Researcher: Which surface of the target does this antibody cover?

Modeller: It covers a face of beta strands, with adjoining loops, on the plastocyanin-like domain of coagulation factor V. All structures and binding outcomes here are model predictions, so experiments might show something different.

Researcher: The target sequence is: TQKTFDKQIVLLFAVFDESKSWSQSSSLMYTVNGYVNGTMPDITVCAHDHISWHLLGMSSGPELFSIHFNGQVLEQNHHKVSAITLVSATSTTANMTVGPEGKWIISSLTPKHLQAGMQAYIDIKNC

The starting Fv is: VH: QVQLVQSGAEVKKPGASVKVSCKAFGYTFDVDLIHWVRQAPGQGLEWVGWILMALGITNYAQKFQGRVTMTRDTSISTAYMELSRLRSDDTAVYYCARKDWDDNALDIWGQGTMVTVSS VL: DIQMTQSPSSVSASVGDRVTIACRASESINNNLNWYQQRPGKAPQLLIYAASSLESGVPSRFSGSGSGTDFTLTINSLQPEDFATYYCQQANLLPLTFGGGTKLEIK

This is the structural model for those sequences.
């Protein structure tokens, strides 16, 4: 059993090549859990929850995802980290003890990802 | 212990479809990334695609795009792979396998499902 | 797609021998290289991930090395249960791709 975690949450950071579709504007789409331009519904969690984040990068081309949880501290391999790096087709787990009530951004800081709105929001409530 | 158990062997005619199931035991299968890999007799391993159980999102090798559909039913901890318009060169053992989140490798494999396509 | 070239395609060896299997990627995959063992009639089993990390329960006679494009699996002091086919696999970029396999046979 996973008695140390209140929630397990999956985030997929993906780059899709639209050149194989009927779209003419851009050949690449940048998404979080299938959503573009930061439009993912807020991730609602309780203050002080223990969360296991499952982070996955996906792309058919070379990509580097530099994932930052603004305002929160992550723990990976017993070390506190501020950012998680993924390349195409790679994944990792990072742990969080959720901080106080507030709303914070999760984003990939790679410049083209940031420009494309590859981000989501964590909405922390007092439960 | 965590275990993936697949449906039984299938014999099909060219042009038919096959649907292979992969059921998890020993835990709830709701966050895993499940890959499908096939192996023709006497040949190596070939990646077919994956499904992310939590979101139902899939990615398929280009070779199978348009012929493969991967689905899941999280309520019974089961992933499915359906391959349509079968050809004789689709004869293979089809494996499901779980990707470990931290080691980025396929750490648990199903026993395999032999699909034979013959006229 | 990243091509994975594995050599040799087969090798005959005796119990106690040291065997080395090579795997080359068509472009850099950093350390995102896994090794699998497949015994006849069985599903593949993970041996090594991240080029050199042994999966839990894998004997220490197995070792992996390399980074970038050139990788090696080494089996020190072969045992009877090691006669199987070995596959490398890159996990750097979709689609995931495997080497062609190396069949290790008893001499």
């Amino acid at each position: 059993t996973q008695k140390t975690f209140d929630k397990q949450i999956v985030l997929l950071f993906a780059v899709f090549d639209e050149s194989k579709s009927w779209s003419q504007s851009s050949s690449l789409m940048y998404t979080v859990n299938g959503y573009v331009n930061g439009t993912m519904p807020d991730i609602t969690v309780c203050a002080h929850d223990h969360i296991s984040w499952h982070l996955l990068g996906m792309s058919s081309g070379p990509e580097l995802f530099s994932i930052h949880f603004n305002g929160q501290v992550l723990e990976q391999n017993h070390h506190k980290v501020s950012a998680i790096t993924l390349v195409s087709a790679t994944s990792t787990t990072a742990n969080m003890t959720v901080g106080p009530e507030g709303k914070w951004i999760i984003s990939s800081l790679t410049p083209k990802h940031l420009q494309a709105g590859m981000q989501a929001y964590i909405d922390i409530k007092n439960c | 212990q965590v275990q993936l158990v697949q449906s039984g062997a299938e014999v099909k005619k060219p042009g038919a479809s096959v649907k292979v199931s992969c059921k998890a035991f020993g835990y709830t299968f709701d966050v895993d990334l499940i890959h499908w890999v096939r192996q023709a007799p006497g040949q190596g391993l070939e990646w077919v695609g994956w499904i992310l159980m939590a979101l139902g999102i899939t990615n398929y090798a280009q070779k199978f795009q348009g012929r493969v559909t991967m689905t899941r039913d999280t309520s019974i901890s089961t992933a499915y792979m359906e391959l349509s318009r079968l050809r004789s060169d689709d004869t293979a053992v089809y494996y499901c396998a779980r990707k470990d989140w931290d080691d980025n490798a396929l750490d648990i494999w199903g026993q395999g499902t032999m699909v034979t396509v013959s006229s | 797609d990243i091509q994975m070239t594995q050599s040799p395609s087969s090798v005959s060896a005796s119990v106690g021998d040291r065997v080395t299997i090579a795997c080359r990627a068509s472009e850099s995959i950093n350390n995102n290289l896994n090794w699998y063992q497949q015994r006849p009639g069985k599903a593949p089993q993970l041996l090594i991930y991240a080029a050199s990390s042994l999966e839990s329960g894998v004997p220490s006679r197995f070792s992996g090395s390399g980074s970038g494009t050139d990788f090696t699996l080494t089996i020190n002091s072969l045992q009877p249960e090691d006669f199987a086919t070995y596959y490398c696999q890159q996990a750097n970029l979709l689609p995931l791709t495997f080497g062609g396999g190396t069949k290790l046979e008893i001499k």

Where do they meet?

Modeller: H: and L: mark the heavy and light chains, numbered sequentially, and target residues have no prefix. CDR-H1 and CDR-H2 cover hydrophobic Val10, Leu12, Leu56 and Met58, while CDR-H3 hydrogen-bonds along the strand from Ala89 to Thr93. This design is our reference until a candidate beats it.

Researcher: Take H:leucine 55 to asparagine, H:isoleucine 57 to threonine and H:lysine 99 to tyrosine. H:Leu55 and H:Ile57 touch Asn33, the latter also Leu12, and H:Lys99 hydrogen-bonds to Ala89's backbone. Is this candidate a stronger binder?

Modeller: No, it is predicted to be far weaker, with no reliable pose. Making two hydrophobic contacts polar may be costly, though the swaps are not separated.

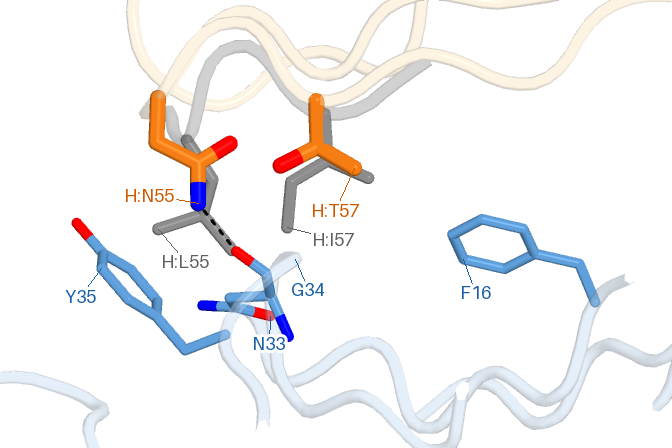
H:leucine 55 to asparagine and H:isoleucine 57 to threonine are overlaid near Asn33 and Tyr35, with old side chains gray, new ones orange and target residues blue. Each close-up shows one of several predicted models, with close polar atoms joined by dashes; the text goes by what most predictions agree on, which may be fewer bonds.

Researcher: Does binding get worse or better with H:alanine 54 to valine, H:lysine 99 to serine and L:asparagine 92 to valine? The originals respectively touch Val10, bond to Ala89 and graze Val87 through Ala89.

Modeller: Far worse, the prediction says. The antibody finds no settled placement, so contacts cannot tell us why.

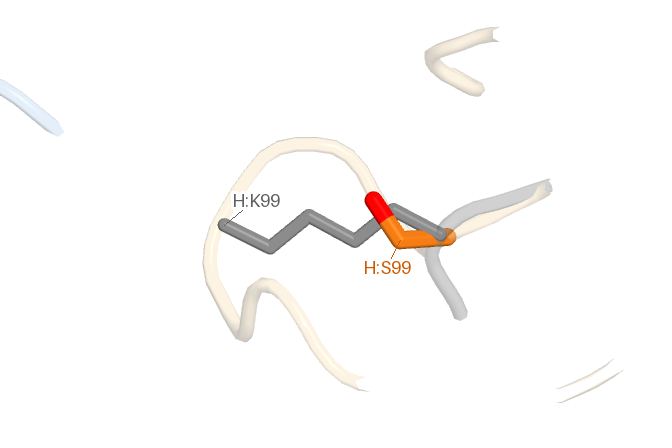
H:lysine 99 to serine is shown as an overlay.

Researcher: My colleague expects poorer binding from H:phenylalanine 29 to tyrosine, H:lysine 99 to tyrosine and H:asparagine 104 to lysine. H:Phe29 has no steady contact, H:Lys99 bonds to Ala89, and H:Asn104 touches Thr90 and bonds to Ser91. Do you agree?

Modeller: No, predicted binding is stronger, and this becomes the reference. H:Tyr99 hydrogen-bonds to Ser91 and H:Lys104 to its backbone, while H:Tyr29 stays out of contact. The pose shifts, giving L:Leu94 a backbone bond with Ala89. This rearranged hold on the strand may explain the gain, but no single swap can claim it.

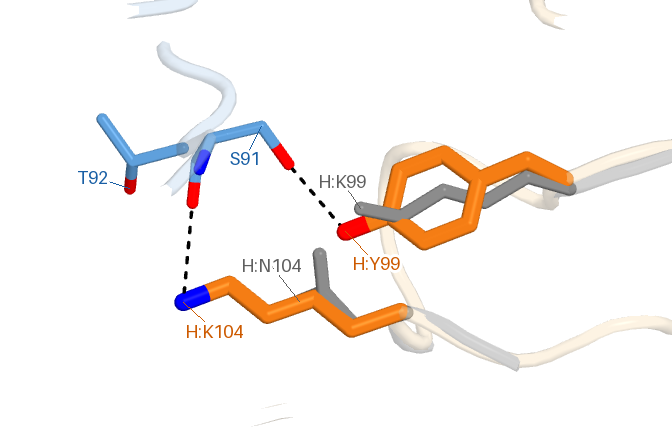
H:asparagine 104 to lysine and H:lysine 99 to tyrosine are overlaid beside Ser91 and Thr92.

Researcher: H:Asn59 rests against Met58. Is binding diminished by H:asparagine 59 to phenylalanine?

Modeller: Yes, diminished in the model. The ring still meets Met58, but H:Leu55 loses Leu12, suggesting that extra bulk disturbs CDR-H2.

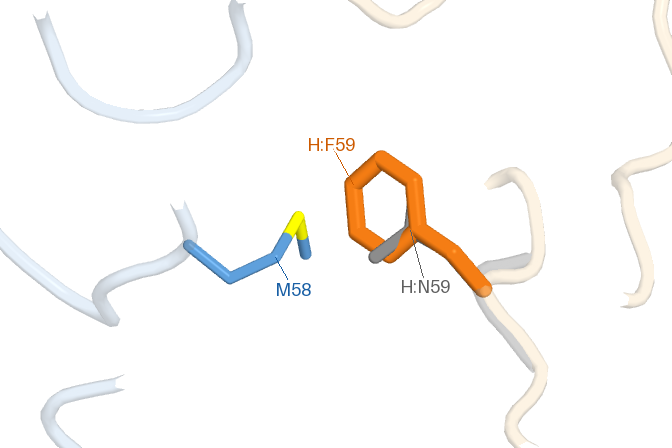
H:asparagine 59 to phenylalanine appears beside Met58.

Researcher: Consider H:tryptophan 50 to methionine, H:aspartate 102 to tyrosine and L:leucine 94 to threonine. The originals respectively cover Leu56 and Met58, graze Gln2 and Thr93, and hold Ala89. Is this stronger?

Modeller: No, it is predicted to bind about as well, so the reference stays. H:Met50 loses contact, while H:Tyr102 lies against Phe5, Thr93 and Asn95 and hydrogen-bonds to Ser52 and Asn95. L:Thr94 keeps the backbone bond. Gains and losses plausibly cancel.

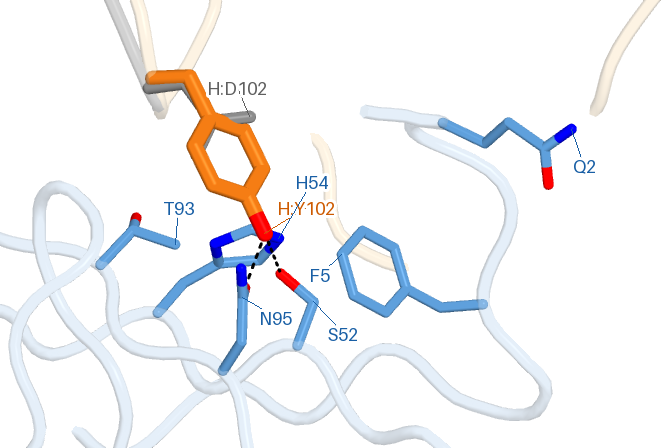
H:aspartate 102 to tyrosine appears among Phe5, Ser52, Thr93 and Asn95.

Researcher: H:Val31 touches Gln8 and Val10, H:Leu55 touches Leu12 and Asn33, and H:Ile57 touches Leu12. Is binding worse or better with H:valine 31 to isoleucine, H:leucine 55 to alanine and H:isoleucine 57 to leucine?

Modeller: Worse, by prediction. H:Ile31 keeps its partners and H:Leu57 adds Asn33, which H:Ala55 only brushes. L:Leu94 loses its backbone bond with Ala89, perhaps outweighing packing gained elsewhere.

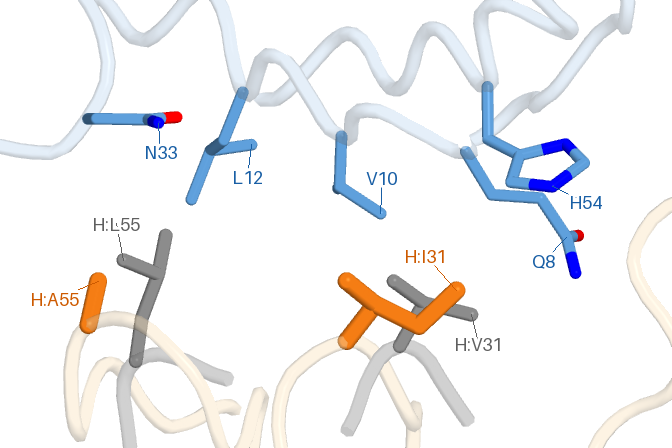
H:valine 31 to isoleucine and H:leucine 55 to alanine appear with Gln8, Val10, Leu12 and Asn33.

Researcher: Do H:valine 31 to serine, H:asparagine 59 to phenylalanine and H:tryptophan 101 to glutamine weaken binding, as my colleague thinks? The first two sites touch Gln8, Val10 and Met58; H:Trp101 spans Val10, His54 and Ser91.

Modeller: Yes, predicted binding falls sharply, and no dependable pose emerges. Glutamine cannot reproduce tryptophan's broad aromatic face, which may contribute.

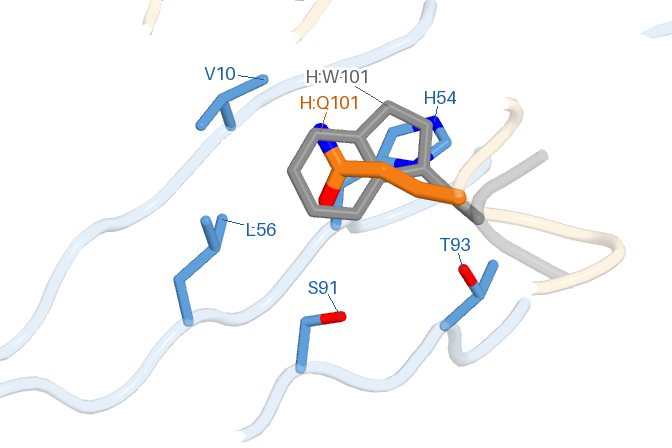
H:tryptophan 101 to glutamine appears with Val10, His54, Leu56 and Ser91.

Researcher: Is binding diminished by H:tryptophan 50 to tyrosine, H:aspartate 102 to leucine and L:asparagine 92 to leucine? H:Trp50 covers Leu56 and Met58, H:Asp102 grazes Thr93, and L:Asn92 grazes Ala89 and Thr90.

Modeller: Yes, greatly diminished in the model, with the placement uncertain. Losing the tryptophan is my suspicion, since the other two contribute little contact.

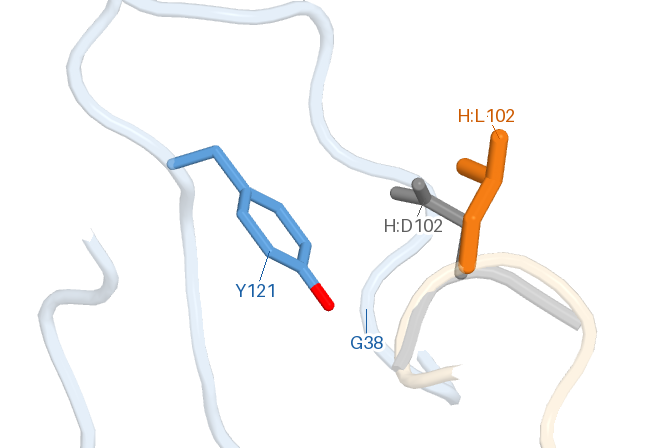
H:aspartate 102 to leucine is overlaid near Gly38 and Tyr121.

Researcher: Do H:leucine 52 to phenylalanine, H:tyrosine 99 to histidine and H:aspartate 102 to tyrosine make a stronger binder? The originals respectively touch Val10, bond to Ser91 and skim Thr93.

Modeller: No, a far weaker one is predicted, without a trustworthy pose. Crowding near Val10 or losing the Ser91 bond could be responsible.

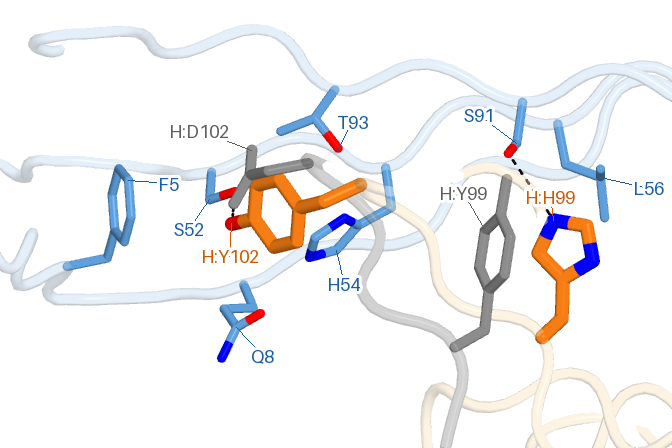
H:aspartate 102 to tyrosine and H:tyrosine 99 to histidine appear with Phe5, His54, Ser91 and Thr93.

Researcher: Take H:leucine 55 to alanine, H:aspartate 102 to glutamate and L:asparagine 92 to leucine. H:Leu55 meets Leu12 and Asn33; the others skim the Ala89 to Thr93 strand. Worse or better?

Modeller: Most likely neither, according to the model, and the reference stands. H:Ala55 keeps Asn33, H:Glu102 rests on Thr93, and L:Leu92 remains peripheral. H:Leu52 picks up Leu12, possibly compensating for the shorter alanine.

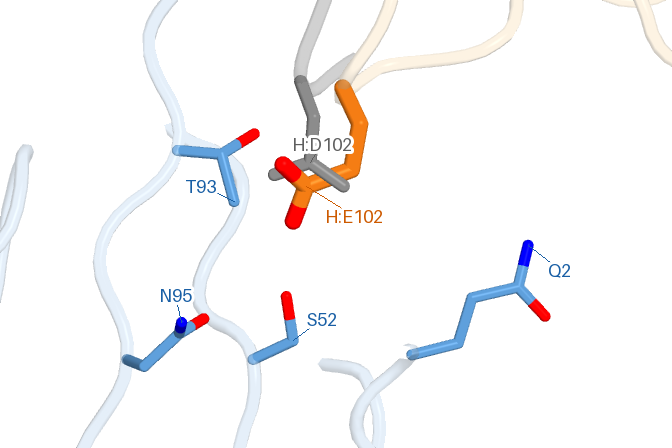
H:aspartate 102 to glutamate appears with Gln2, Ser52, Thr93 and Asn95.

Researcher: My colleague expects weaker binding from H:leucine 55 to phenylalanine, H:isoleucine 57 to threonine and H:tyrosine 99 to arginine. The first two sites share Leu12, and H:Tyr99 bonds to Ser91. Does that expectation hold?

Modeller: Yes, computed binding is far poorer, and the pose is unresolved. Disturbing both the hydrophobic patch and the strand bond may be too much.

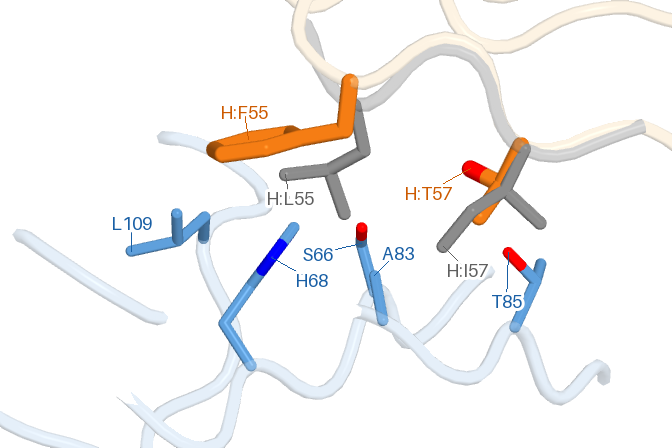
H:leucine 55 to phenylalanine and H:isoleucine 57 to threonine are overlaid near Ser66, His68 and Thr85.

Researcher: Is binding diminished by H:valine 31 to isoleucine, H:asparagine 59 to phenylalanine and L:leucine 93 to isoleucine? The originals respectively touch Gln8 and Val10, meet Met58, and brush Ser88 through Thr90.

Modeller: Yes, predicted binding drops. Both heavy-chain sites keep their partners, and L:Ile93 settles against Ala89 and Thr90. H:Leu55 loses Leu12, just as with H:Phe59 alone, which points toward that ring.

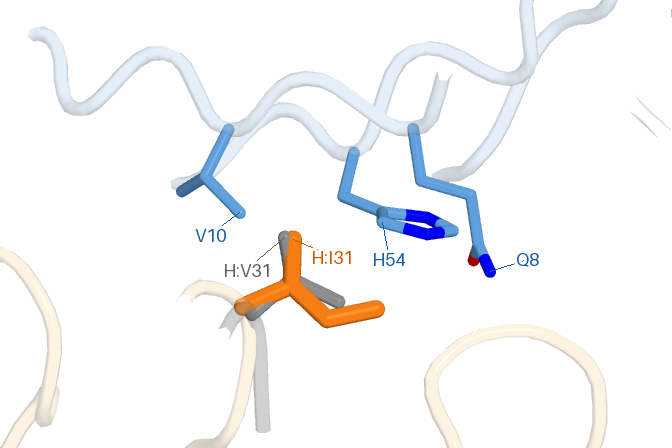
H:valine 31 to isoleucine appears with Gln8, Val10 and His54.

Researcher: H:Leu52 touches Val10, H:Leu55 touches Leu12 and Asn33, and L:Leu94 holds Ala89. Do H:leucine 52 to phenylalanine, H:leucine 55 to histidine and L:leucine 94 to tryptophan strengthen binding?

Modeller: No, it is modelled as far weaker. Yet H:Phe52 adds Leu12 and Asn33, H:His55 bonds to Asn33's backbone, and L:Trp94 adds Leu56. H:Val31 loses Gln8 and Val10, so the larger rings may gain local contact at the expense of overall fit.

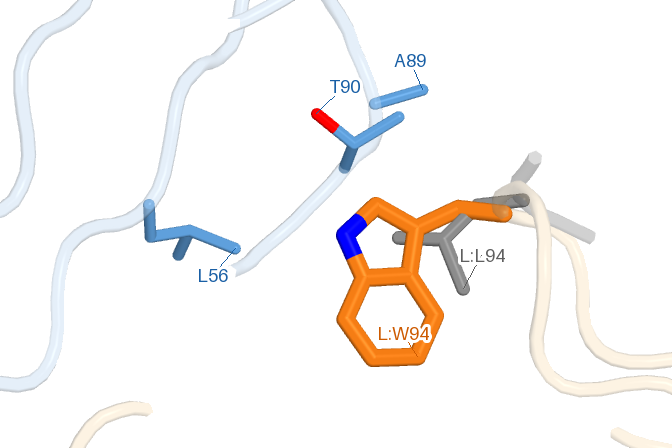
L:leucine 94 to tryptophan appears with Leu56, Ala89 and Thr90.

Researcher: Is binding worse or better with H:asparagine 59 to valine, H:tryptophan 101 to phenylalanine and L:leucine 94 to isoleucine? H:Asn59 meets Met58, H:Trp101 spans Val10, His54 and Ser91, and L:Leu94 holds Ala89.

Modeller: Much worse is the prediction, with no convincing pose. A smaller ring may not fill tryptophan's place, although either other swap could matter.

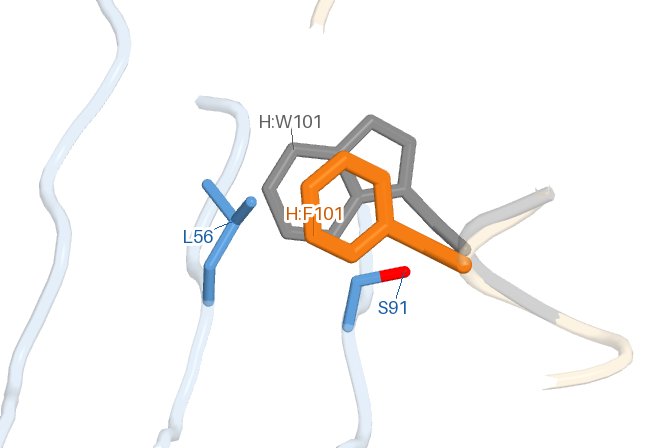
H:tryptophan 101 to phenylalanine is overlaid near Leu56 and Ser91.

Researcher: Take H:leucine 52 to tryptophan, H:tryptophan 101 to threonine and H:aspartate 102 to histidine. The first two sites share Val10, and the third grazes Thr93. Is binding poorer, as my colleague suspects?

Modeller: Yes, far poorer in the model, which cannot place the antibody reliably. Crowding CDR-H2 while removing the ring from CDR-H3 probably spoils the fit.

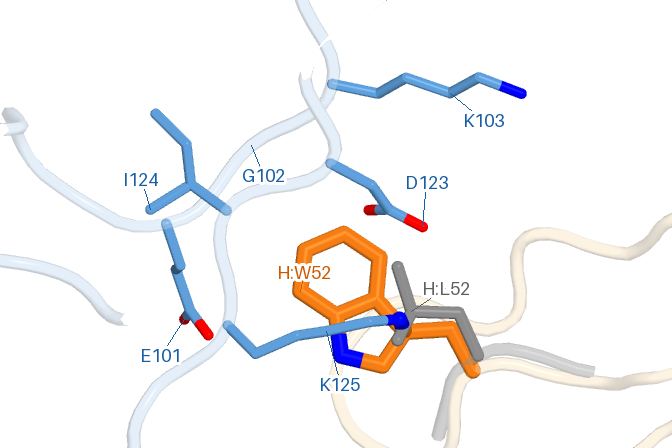
H:leucine 52 to tryptophan is overlaid near Glu101, Lys103 and Asp123.

Researcher: Is binding diminished by H:tryptophan 50 to valine alone, at the site covering Leu56 and Met58?

Modeller: Yes, predicted binding is severely diminished, with no clear pose. This isolates the position: valine is hydrophobic, but presumably too short to reach that patch.

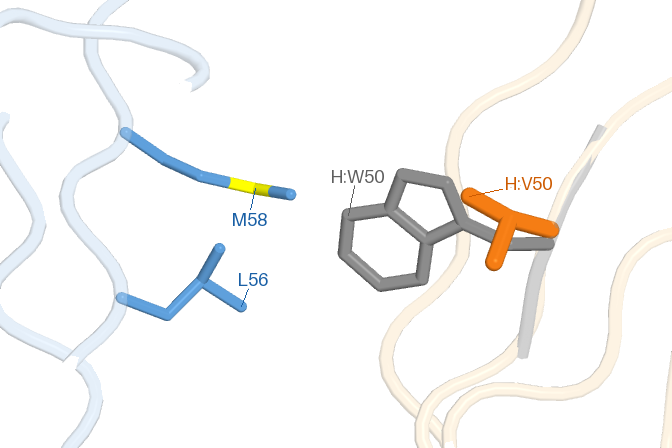
H:tryptophan 50 to valine appears with Leu56 and Met58.

Researcher: L:Leu94 lies against Ala89 and shares a backbone hydrogen bond with it. Does L:leucine 94 to serine make a stronger binder?

Modeller: Yes, stronger by prediction, and it becomes the reference. L:Ser94 only brushes Met58 and Ala89, and the backbone bond passes to L:Leu93. A small polar residue may let CDR-L3 sit better against the strand. H:Leu55 loses Leu12 here too, so that loss alone need not hurt.

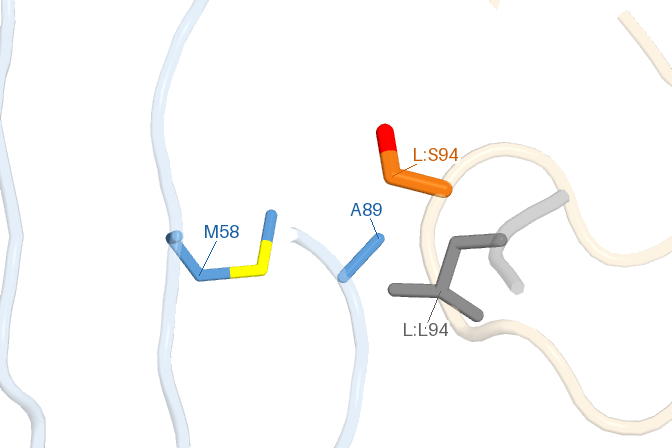
L:leucine 94 to serine appears with Met58 and Ala89.

Researcher: H:methionine 53 to phenylalanine, H:aspartate 103 to serine and L:asparagine 30 to serine all replace residues lacking steady target contact. Worse or better?

Modeller: Better, the model says, so all three join the reference. None gains lasting contact. Elsewhere, H:Val31 gains His54, H:Leu55 gains Val10, H:Trp101 trades Val10 for Leu56, and H:Trp50 releases Leu56. An indirect effect on loop shape is possible, but the contacts do not establish a cause.

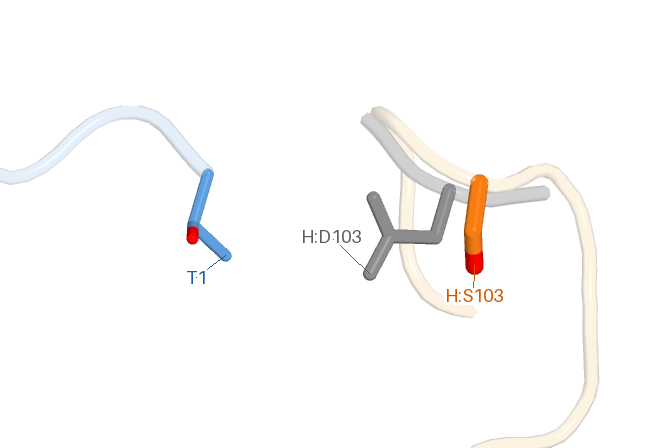
H:aspartate 103 to serine appears with Thr1.

Researcher: H:Val31 now touches Gln8 and His54. Does H:valine 31 to isoleucine alone weaken binding, as my colleague thinks?

Modeller: No, predicted binding is comparable, and the reference keeps valine. H:Ile31 meets Gln8 and Val10, while H:Trp101 regains Val10 and H:Leu55 loses it. The extra carbon seems merely to redistribute packing.

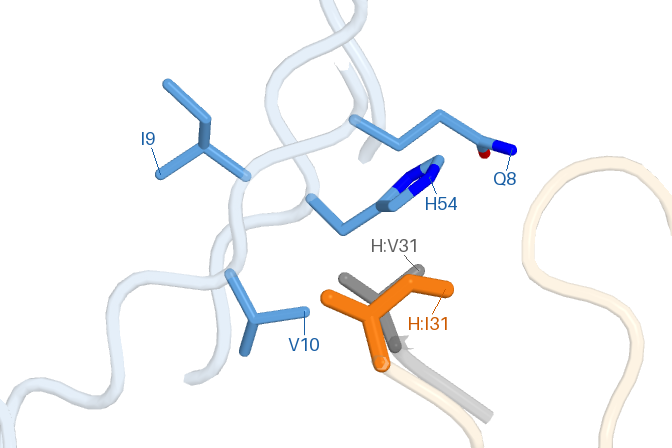
H:valine 31 to isoleucine appears with Gln8, Ile9, Val10 and His54.

Researcher: Which design is best overall?

Modeller: The current reference, carrying H:Tyr29, H:Phe53, H:Tyr99, H:Ser103, H:Lys104, L:Ser30 and L:Ser94. It is predicted to bind far better than the start, with a confidently modelled interface. Its sequence is: VH: QVQLVQSGAEVKKPGASVKVSCKAFGYTYDVDLIHWVRQAPGQGLEWVGWILFALGITNYAQKFQGRVTMTRDTSISTAYMELSRLRSDDTAVYYCARYDWDSKALDIWGQGTMVTVSS VL: DIQMTQSPSSVSASVGDRVTIACRASESISNNLNWYQQRPGKAPQLLIYAASSLESGVPSRFSGSGSGTDFTLTINSLQPEDFATYYCQQANLSPLTFGGGTKLEIK

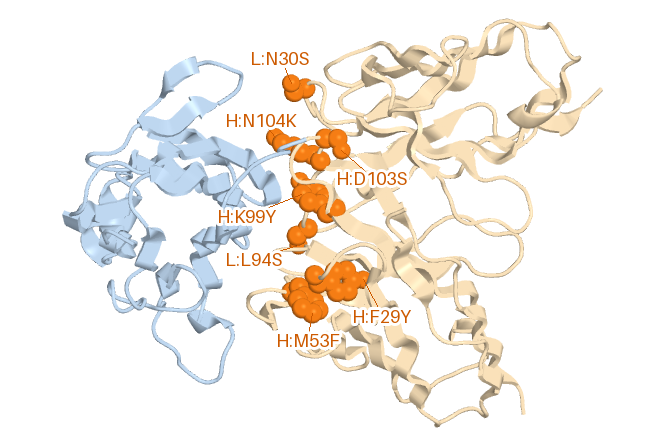
The whole complex shows the target in pale blue and the binder in pale orange, with changed side chains as orange spheres.

Researcher: What does this target want from a binder?

Modeller: The predictions favor broad hydrophobic cover beside a hydrogen-bonded strand. Large aromatics supply much of the cover, with H:Trp50 on Met58 and H:Trp101 on His54, Leu56 and Ser91. Aliphatic H:Val31 meets Gln8 and His54, while H:Leu52, H:Leu55 and H:Ile57 cover Val10, Leu12 and Asn33. Along the strand, the donors H:Tyr99 and H:Lys104 engage Ser91, and L:Leu93 pairs its backbone with Ala89, beside a small serine at L:94.

They disfavor shrinking H:Trp50 without compensating contacts, and putting phenylalanine at H:59. Replacing H:Trp101, placing aromatics at H:52 and putting threonine at H:57 also look unfavorable, though that evidence comes only from combined swaps. Extra contacts alone are a poor guide, because the predictions appear to favor side chains that let the loops fit the surface together.